The target is 8-oxo-dGTP diphosphatase from Eubacteriales.

Target sequence: MIEVTAAIIRQNGKILICQRPADKNCGLLWEFPGGKIEVGESGEQCVIRECYEELGIMLRVECELTDVVYKYPDRTVHIYFYLCEIVSGVPKNKEHNAIAWITPNELRQYKFCPADAKMLKMLLEESDSILFK

Starting nanobody, numbered sequentially rather than by an antibody scheme: QVQLQESGGGLVQAGGSLRLSCAASGSISSFYFIGWYRQAPGKQRELVAVIRDTLKLYADSVKGRFTISRDNAKNTVYLQMDSLRPEDTAVYYCNAVRLGGTPQEYWGQGTQVTVSS

This is the structural model for those sequences.
Amino acid sequence: MIEVTAAIIRQNGKILICQRPADKNCGLLWEFPGGKIEVGESGEQCVIRECYEELGIMLRVECELTDVVYKYPDRTVHIYFYLCEIVSGVPKNKEHNAIAWITPNELRQYKFCPADAKMLKMLLEESDSILFK
Amino acid sequence: QVQLQESGGGLVQAGGSLRLSCAASGSISSFYFIGWYRQAPGKQRELVAVIRDTLKLYADSVKGRFTISRDNAKNTVYLQMDSLRPEDTAVYYCNAVRLGGTPQEYWGQGTQVTVSS
């Protein structure tokens, strides 16, 4: 089972989403930034490292919102979703096809990777408690 | 008001070592992150290393060669730089982030590190 982190980065009532490169699995689908946990790395270390590498930002991790085990035909992933705030830097698109700041009302305008479904449901149903607490 | 003062820069031959120090005017335990960035002429500033409690993050280009550490009693953060390369030549800046209602970011004046071949 592959351990993966994803960051729910909030700012001014919006969240940051990233579009996967066209030449990757789930190409041009949207996701939350993050990556694979390395040996000896905590989930918090991983999500901070990955978002610095992908976006050039440093994050404060506030809490784990949820986790998902998702089974693909060739592998199983365990994704930990962390609520985060930017404490340094401005997001710069280093690795994705596009990045966007969106409100929860705009989520339906974007097609997401299937593993993100549980987190999307939470954002649609609990947006005030997630974005403004 | 937070003040950060770097020291320890200089000229060194490739393969050599330097230790940078960043002295803070307040308690470094109050910072969420404290660490080092560098900027070579004509290039964007980049993270070198950052520390928070036991969490340390290093740029890939310095892993295994640079070590960040802190001394809370002296309110000082150190960057031990070993196996220096000409590519490490840059102005090194101490940087700190304090949480609050709005995160606050502080920068030192910078110290020059020059690595000759």

All structures and changes in binding described here are predictions, not measurements.

Problem: How do L99D and E105Q, both in the binder's CDR3, affect the starting design?

Solution: Predicted affinity increases, and both mutations are carried forward. L99 lay against target R60 and V87, whereas D99 gives up V87 and adds a salt bridge to R60, a natural partner for a carboxylate. Position 105 trades a hydrogen bond with target S88 for one with the V87 backbone. Elsewhere, binder Y32 and Y37 gain hydrogen bonds to target E44 and S88, and binder D60 is no longer close to the like-charged target E53. Neither mutation can be credited alone.

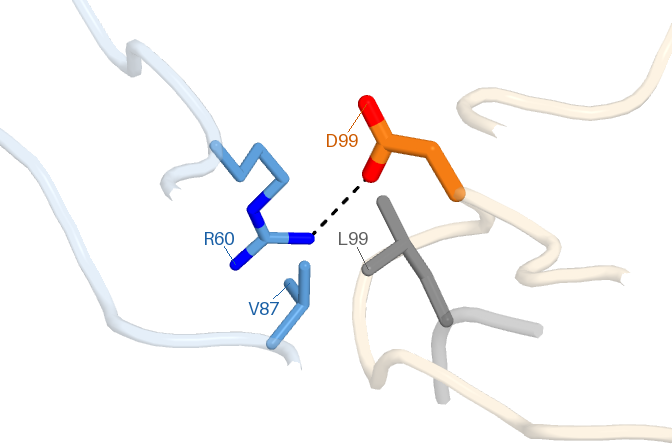
L99D beside target R60 and V87, with the old side chain gray, the new one orange and target residues blue. Each close-up shows one of several predicted models, with close polar atoms joined by dashes; the text follows the consensus of the predictions, so the two can differ.

Problem: What happens when the best design so far receives Y32W in CDR1 and L55N in CDR2?

Solution: The modelled interface deteriorates sharply, leaving no reliable binding pose. Y32 rested on target R60 and hydrogen-bonded to E44 and the V61 backbone, while L55 lay against target Q45 and I48. Tryptophan lacks the hydroxyl and asparagine offers less nonpolar surface, so either could be responsible.

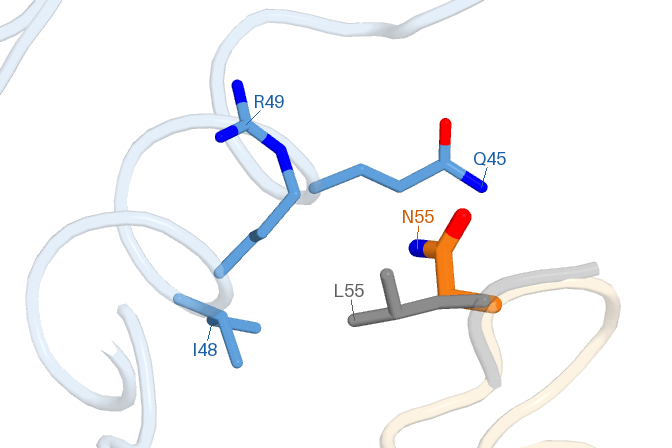
L55N, laid onto the earlier design's pose, with target Q45, I48 and R49.

Problem: What is the effect of F31L in CDR1 together with D99S in CDR3?

Solution: This pair is expected to reduce affinity greatly, and the mutant cannot be placed on the target with confidence. F31 had no consistent target contact, but D99 formed the salt bridge to target R60, which a neutral serine cannot make. That loss is the likelier cause, although F31 might support its own loop.

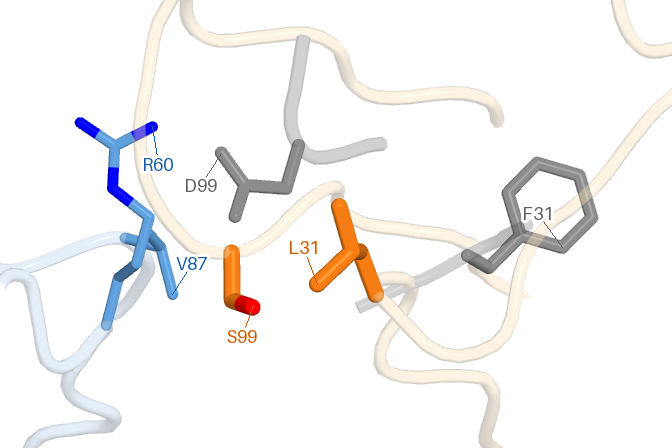
D99S and F31L, laid onto the earlier design's pose, with target R60 and V87.

Problem: How does a mutant with Y32E in CDR1 and A59T in CDR2 fare?

Solution: Predicted affinity decreases steeply, and no dependable pose emerges. Glutamate removes the ring that rested on target R60 and would put negative charge near target E44. Binder A59 only grazed target Y52, so suspicion falls mainly on Y32E.

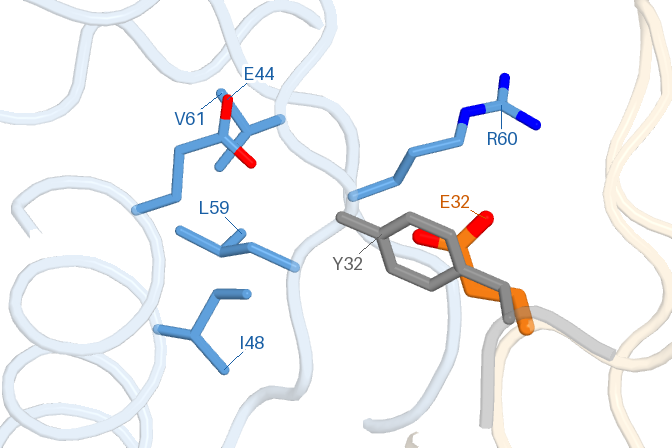
Y32E with target E44, I48, L59, R60 and V61.

Problem: What does Y32S do on its own?

Solution: The modelled interface deteriorates severely, to the point that the binder's placement is uncertain. Serine keeps a hydroxyl but is probably too short to reach target E44 and the V61 backbone, and it has no ring to lay against R60. This single mutation shows that the design depends on Y32.

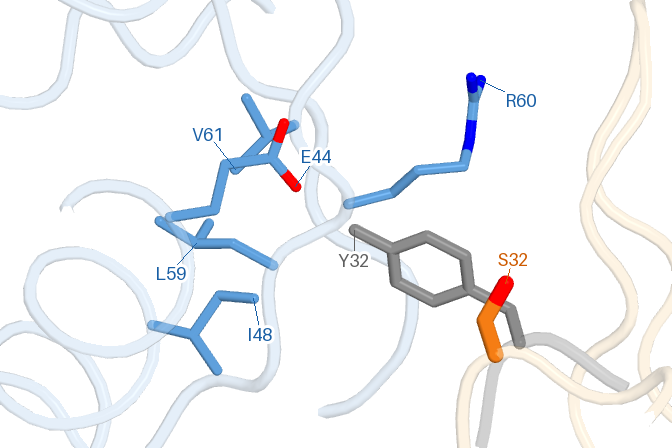
Y32S with target E44, I48, L59, R60 and V61.

Problem: In CDR2, R52F replaces a charged side chain with an aromatic one. What follows?

Solution: R52F is expected to enhance affinity and joins the best design so far. The arginine formed a salt bridge with target E44, whereas phenylalanine lies across E44, Q45 and I48 on the target's helix. Further packing appears between binder Y32 and target I48, binder L55 and target R49, and binder P103 and target E85. Covering this stretch of helix seems to be worth more than the ion pair.

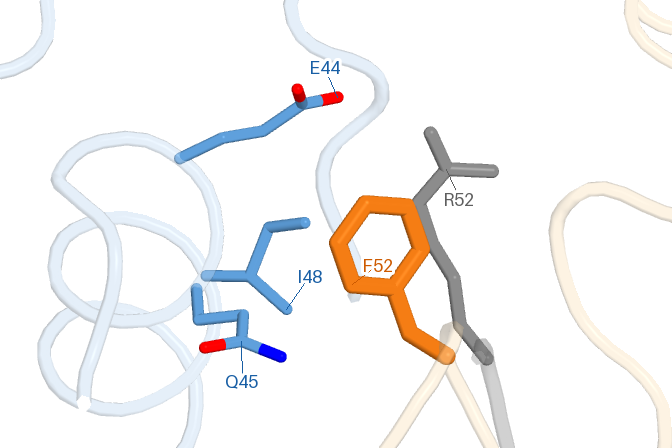
R52F with target E44, Q45 and I48.

Problem: Starting from the design with F52, what comes of F52Y in CDR2 plus P103S in CDR3?

Solution: Predicted affinity is essentially unchanged, so neither mutation is kept. Binder Y52 preserves the ring's packing and adds a hydrogen bond to target E44. S103 exchanges proline's packing against target R60, E85 and V87 for a hydrogen bond to R60, and binder D99 loses its salt bridge to that arginine. Gains and losses may cancel.

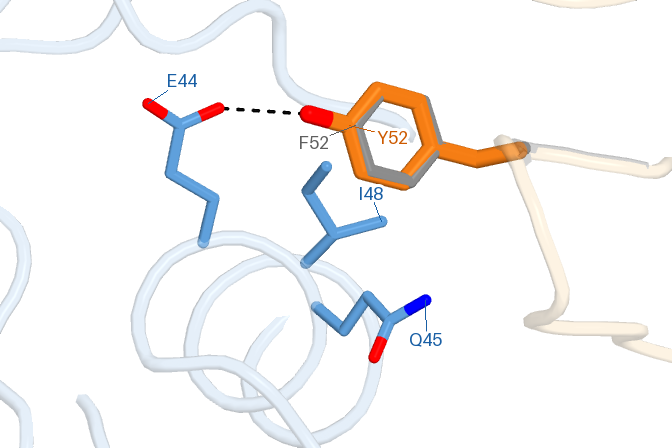
F52Y with target E44, Q45 and I48.

Problem: How does the best design so far respond to L55Y in CDR2?

Solution: A large decrease in affinity is predicted. Leucine fitted against target Q45, I48 and R49, but tyrosine keeps only Q45 while hydrogen-bonding to E41. Binder V50 also loses its contact with target M58, and binder T54 its hydrogen bond to Q45. The bulkier ring probably unsettles the fit of CDR2.

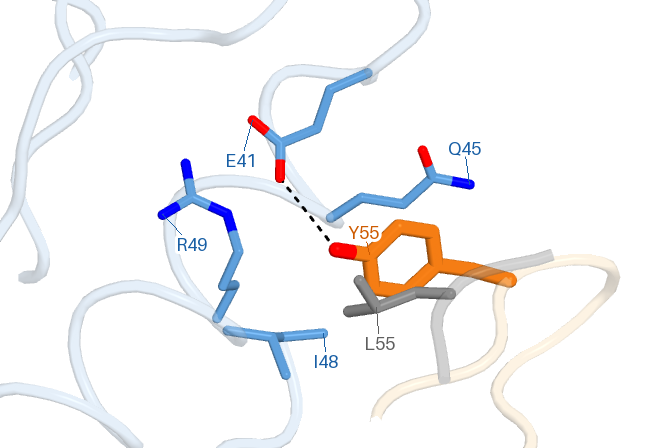
L55Y with target E41, Q45, I48 and R49.

Problem: What results from pairing Y32W in CDR1 with L57T in CDR2?

Solution: The modelled interface deteriorates drastically, and no trustworthy pose is found. Binder L57 nestled among target R49, Y52 and M58, a patch that the smaller, more polar threonine would probably fill poorly. Yet Y32W removes the tyrosine hydroxyl and also featured in an earlier mutant that lost its pose, so the two effects cannot be separated.

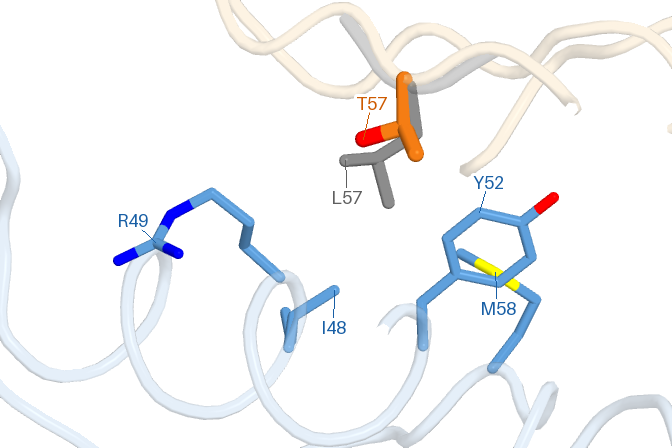
L57T, laid onto the earlier design's pose, with target I48, R49, Y52 and M58.

Problem: Do A59P in CDR2 and P103L in CDR3 alter binding?

Solution: The modelled interface holds about steady, and the best design so far stays as it is. Proline at 59 merely brushes target Y52, as alanine did. Leucine at 103 covers the same target residues as proline, R60, E85 and V87, suggesting that either nonpolar side chain will serve. Binder Y32 loses contact with target I48 at little apparent cost.

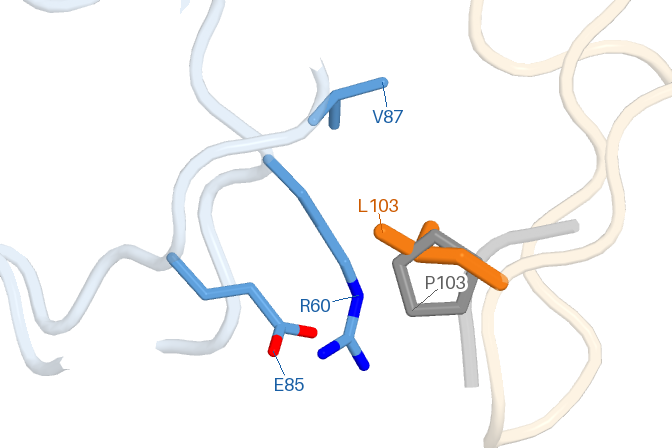
P103L with target R60, E85 and V87.

Problem: T54E and Y58E place two glutamates in CDR2. What is the outcome?

Solution: Together they are expected to reduce affinity substantially. T54 hydrogen-bonded to target Q45, which E54 hardly reaches. Position 58 has only marginal contact with target Y52 before and after. The lost bond may matter, as may added negative charge near an already acidic helix, but the contacts alone do not fully explain so large a drop.

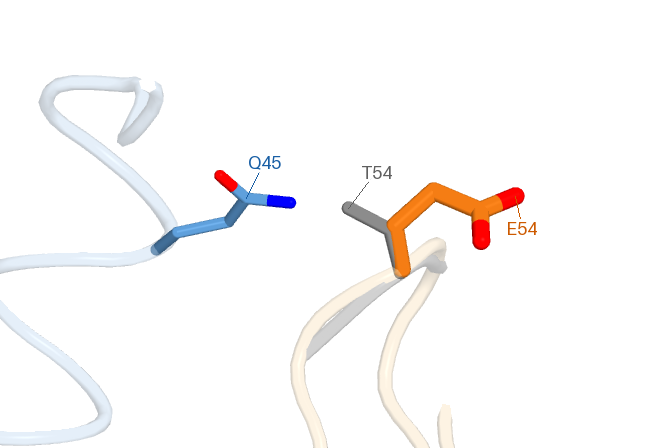
T54E with target Q45.

Problem: What does the single CDR2 mutation L57P do?

Solution: Predicted affinity decreases dramatically, with no credible pose remaining. Proline is unlikely to match leucine's reach toward target R49, Y52 and M58. It also removes a backbone NH and restricts the chain, so distortion of CDR2 may add to the lost packing.

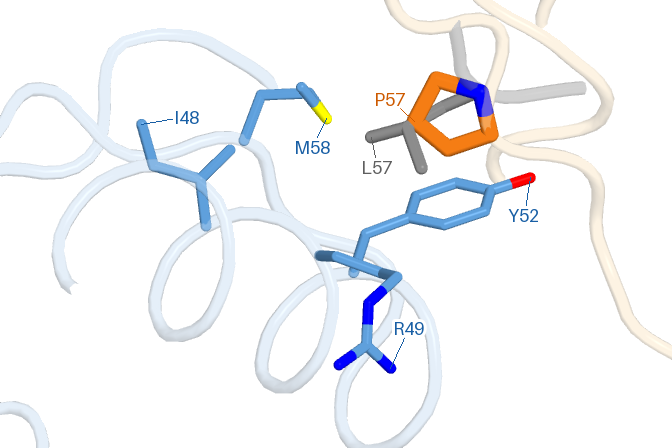
L57P with target I48, R49, Y52 and M58.

Problem: How does D99Y in CDR3 compare with the best design so far?

Solution: The modelled interface deteriorates markedly. Y99 still lies against target R60 and gains a hydrogen bond to the V61 backbone, but the salt bridge is gone. Meanwhile, binder Y32 loses its own bond to that backbone and its packing on target I48 and R60. The new tyrosine appears to compete with Y32 for the same site.

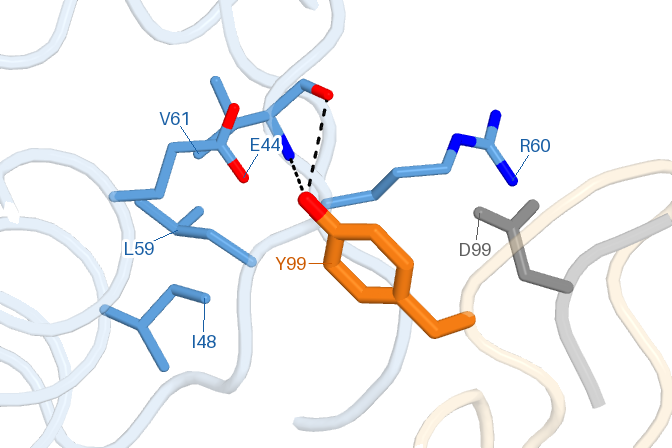
D99Y, with the old binder laid onto the new pose, beside target E44, I48, L59, R60 and V61.

Problem: What happens with F33Y in CDR1 and A59G in CDR2?

Solution: The modelled interface improves, and both mutations are carried forward. Y33 retains phenylalanine's packing against target I48, M58 and L59, extends it to V87, and hydrogen-bonds to the L59 backbone. G59 still only skims target Y52, but neighboring binder D60 gains a salt bridge to target K94. Both the new hydroxyl and glycine's flexibility could contribute.

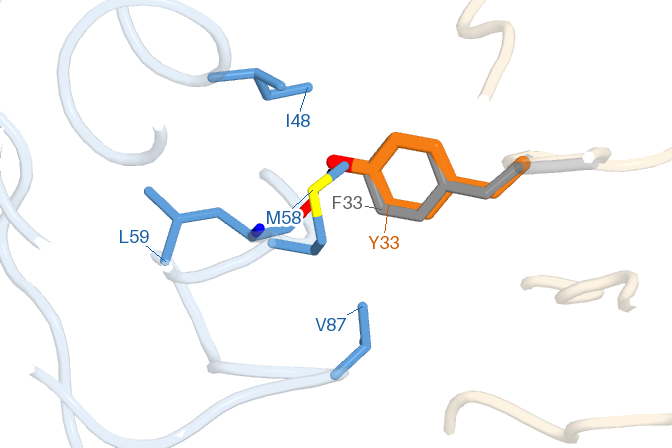
F33Y with target I48, M58, L59 and V87.

Problem: With G59 in place, what is the effect of Y33F in CDR1 plus T54E in CDR2?

Solution: Predicted affinity decreases, so the pair is dropped. F33 gives up the hydrogen bond to the target L59 backbone and the contact with V87, while E54 again forfeits the bond to target Q45. This is consistent with useful roles for both Y33 and T54, without isolating either.

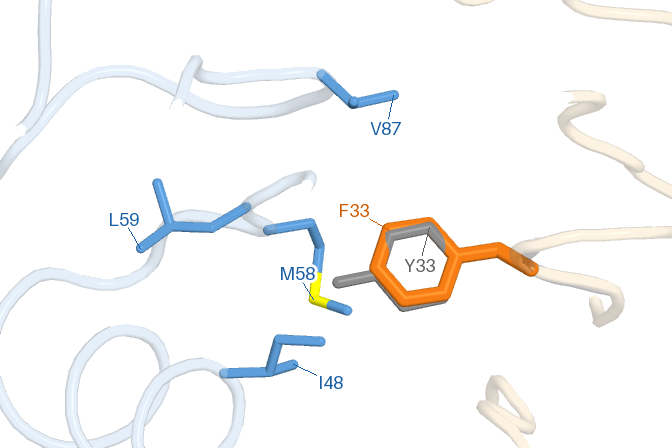
Y33F with target I48, M58, L59 and V87.

Problem: What does Y33K in CDR1 do to the best design so far?

Solution: Y33K is expected to reduce affinity severely, and the mutant has no well-defined pose. The tyrosine ring sat among the nonpolar target residues I48, M58, L59 and V87. Lysine would bring a charge into that patch without a ring to cover it, which likely explains the result.

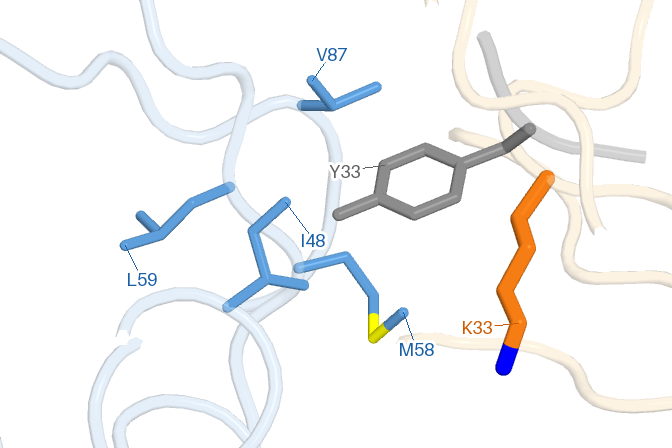
Y33K with target I48, M58, L59 and V87.

The best design overall carries F33Y, R52F, A59G, L99D and E105Q. Its modelled pose is confident, and its predicted affinity is far higher than that of the starting design.

Final sequence: QVQLQESGGGLVQAGGSLRLSCAASGSISSFYYIGWYRQAPGKQRELVAVIFDTLKLYGDSVKGRFTISRDNAKNTVYLQMDSLRPEDTAVYYCNAVRDGGTPQQYWGQGTQVTVSS

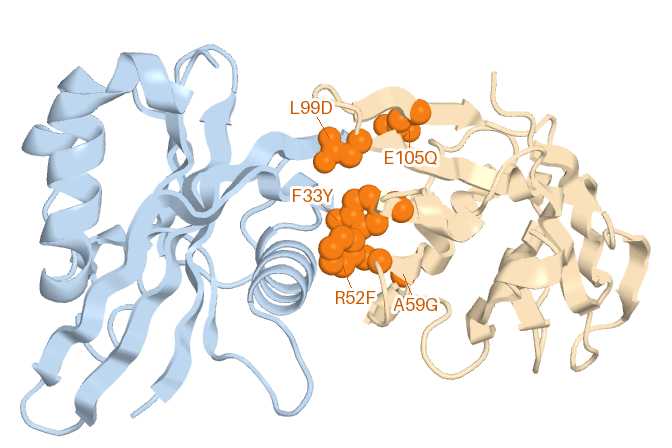
The final complex, with the target pale blue, the binder pale orange and side chains that differ from the start as orange spheres.

Against this target, the predictions favor aromatic packing anchored by hydrogen bonds. Binder position 32 wants tyrosine, linking target E44, I48, R60 and the V61 backbone. Position 33 wants a ring on the nonpolar patch around target M58, probably tyrosine for its bond to the L59 backbone. Along the target's helix, the models favor an aromatic residue at binder position 52, leucines at 55 and 57, and threonine at 54 facing target Q45.

In CDR3, the favored arrangement is aspartate at 99 paired with target R60, and glutamine at 105 bonded to the V87 backbone, although the two were introduced together. Positions 59 and 103 appear more tolerant.

The predictions argue against replacing Y32 or putting lysine at 33, tyrosine at 55 or 99, or proline at 57. They also discourage adding glutamates to CDR2. An extra hydrogen bond is not expected to help when it costs the packing around it.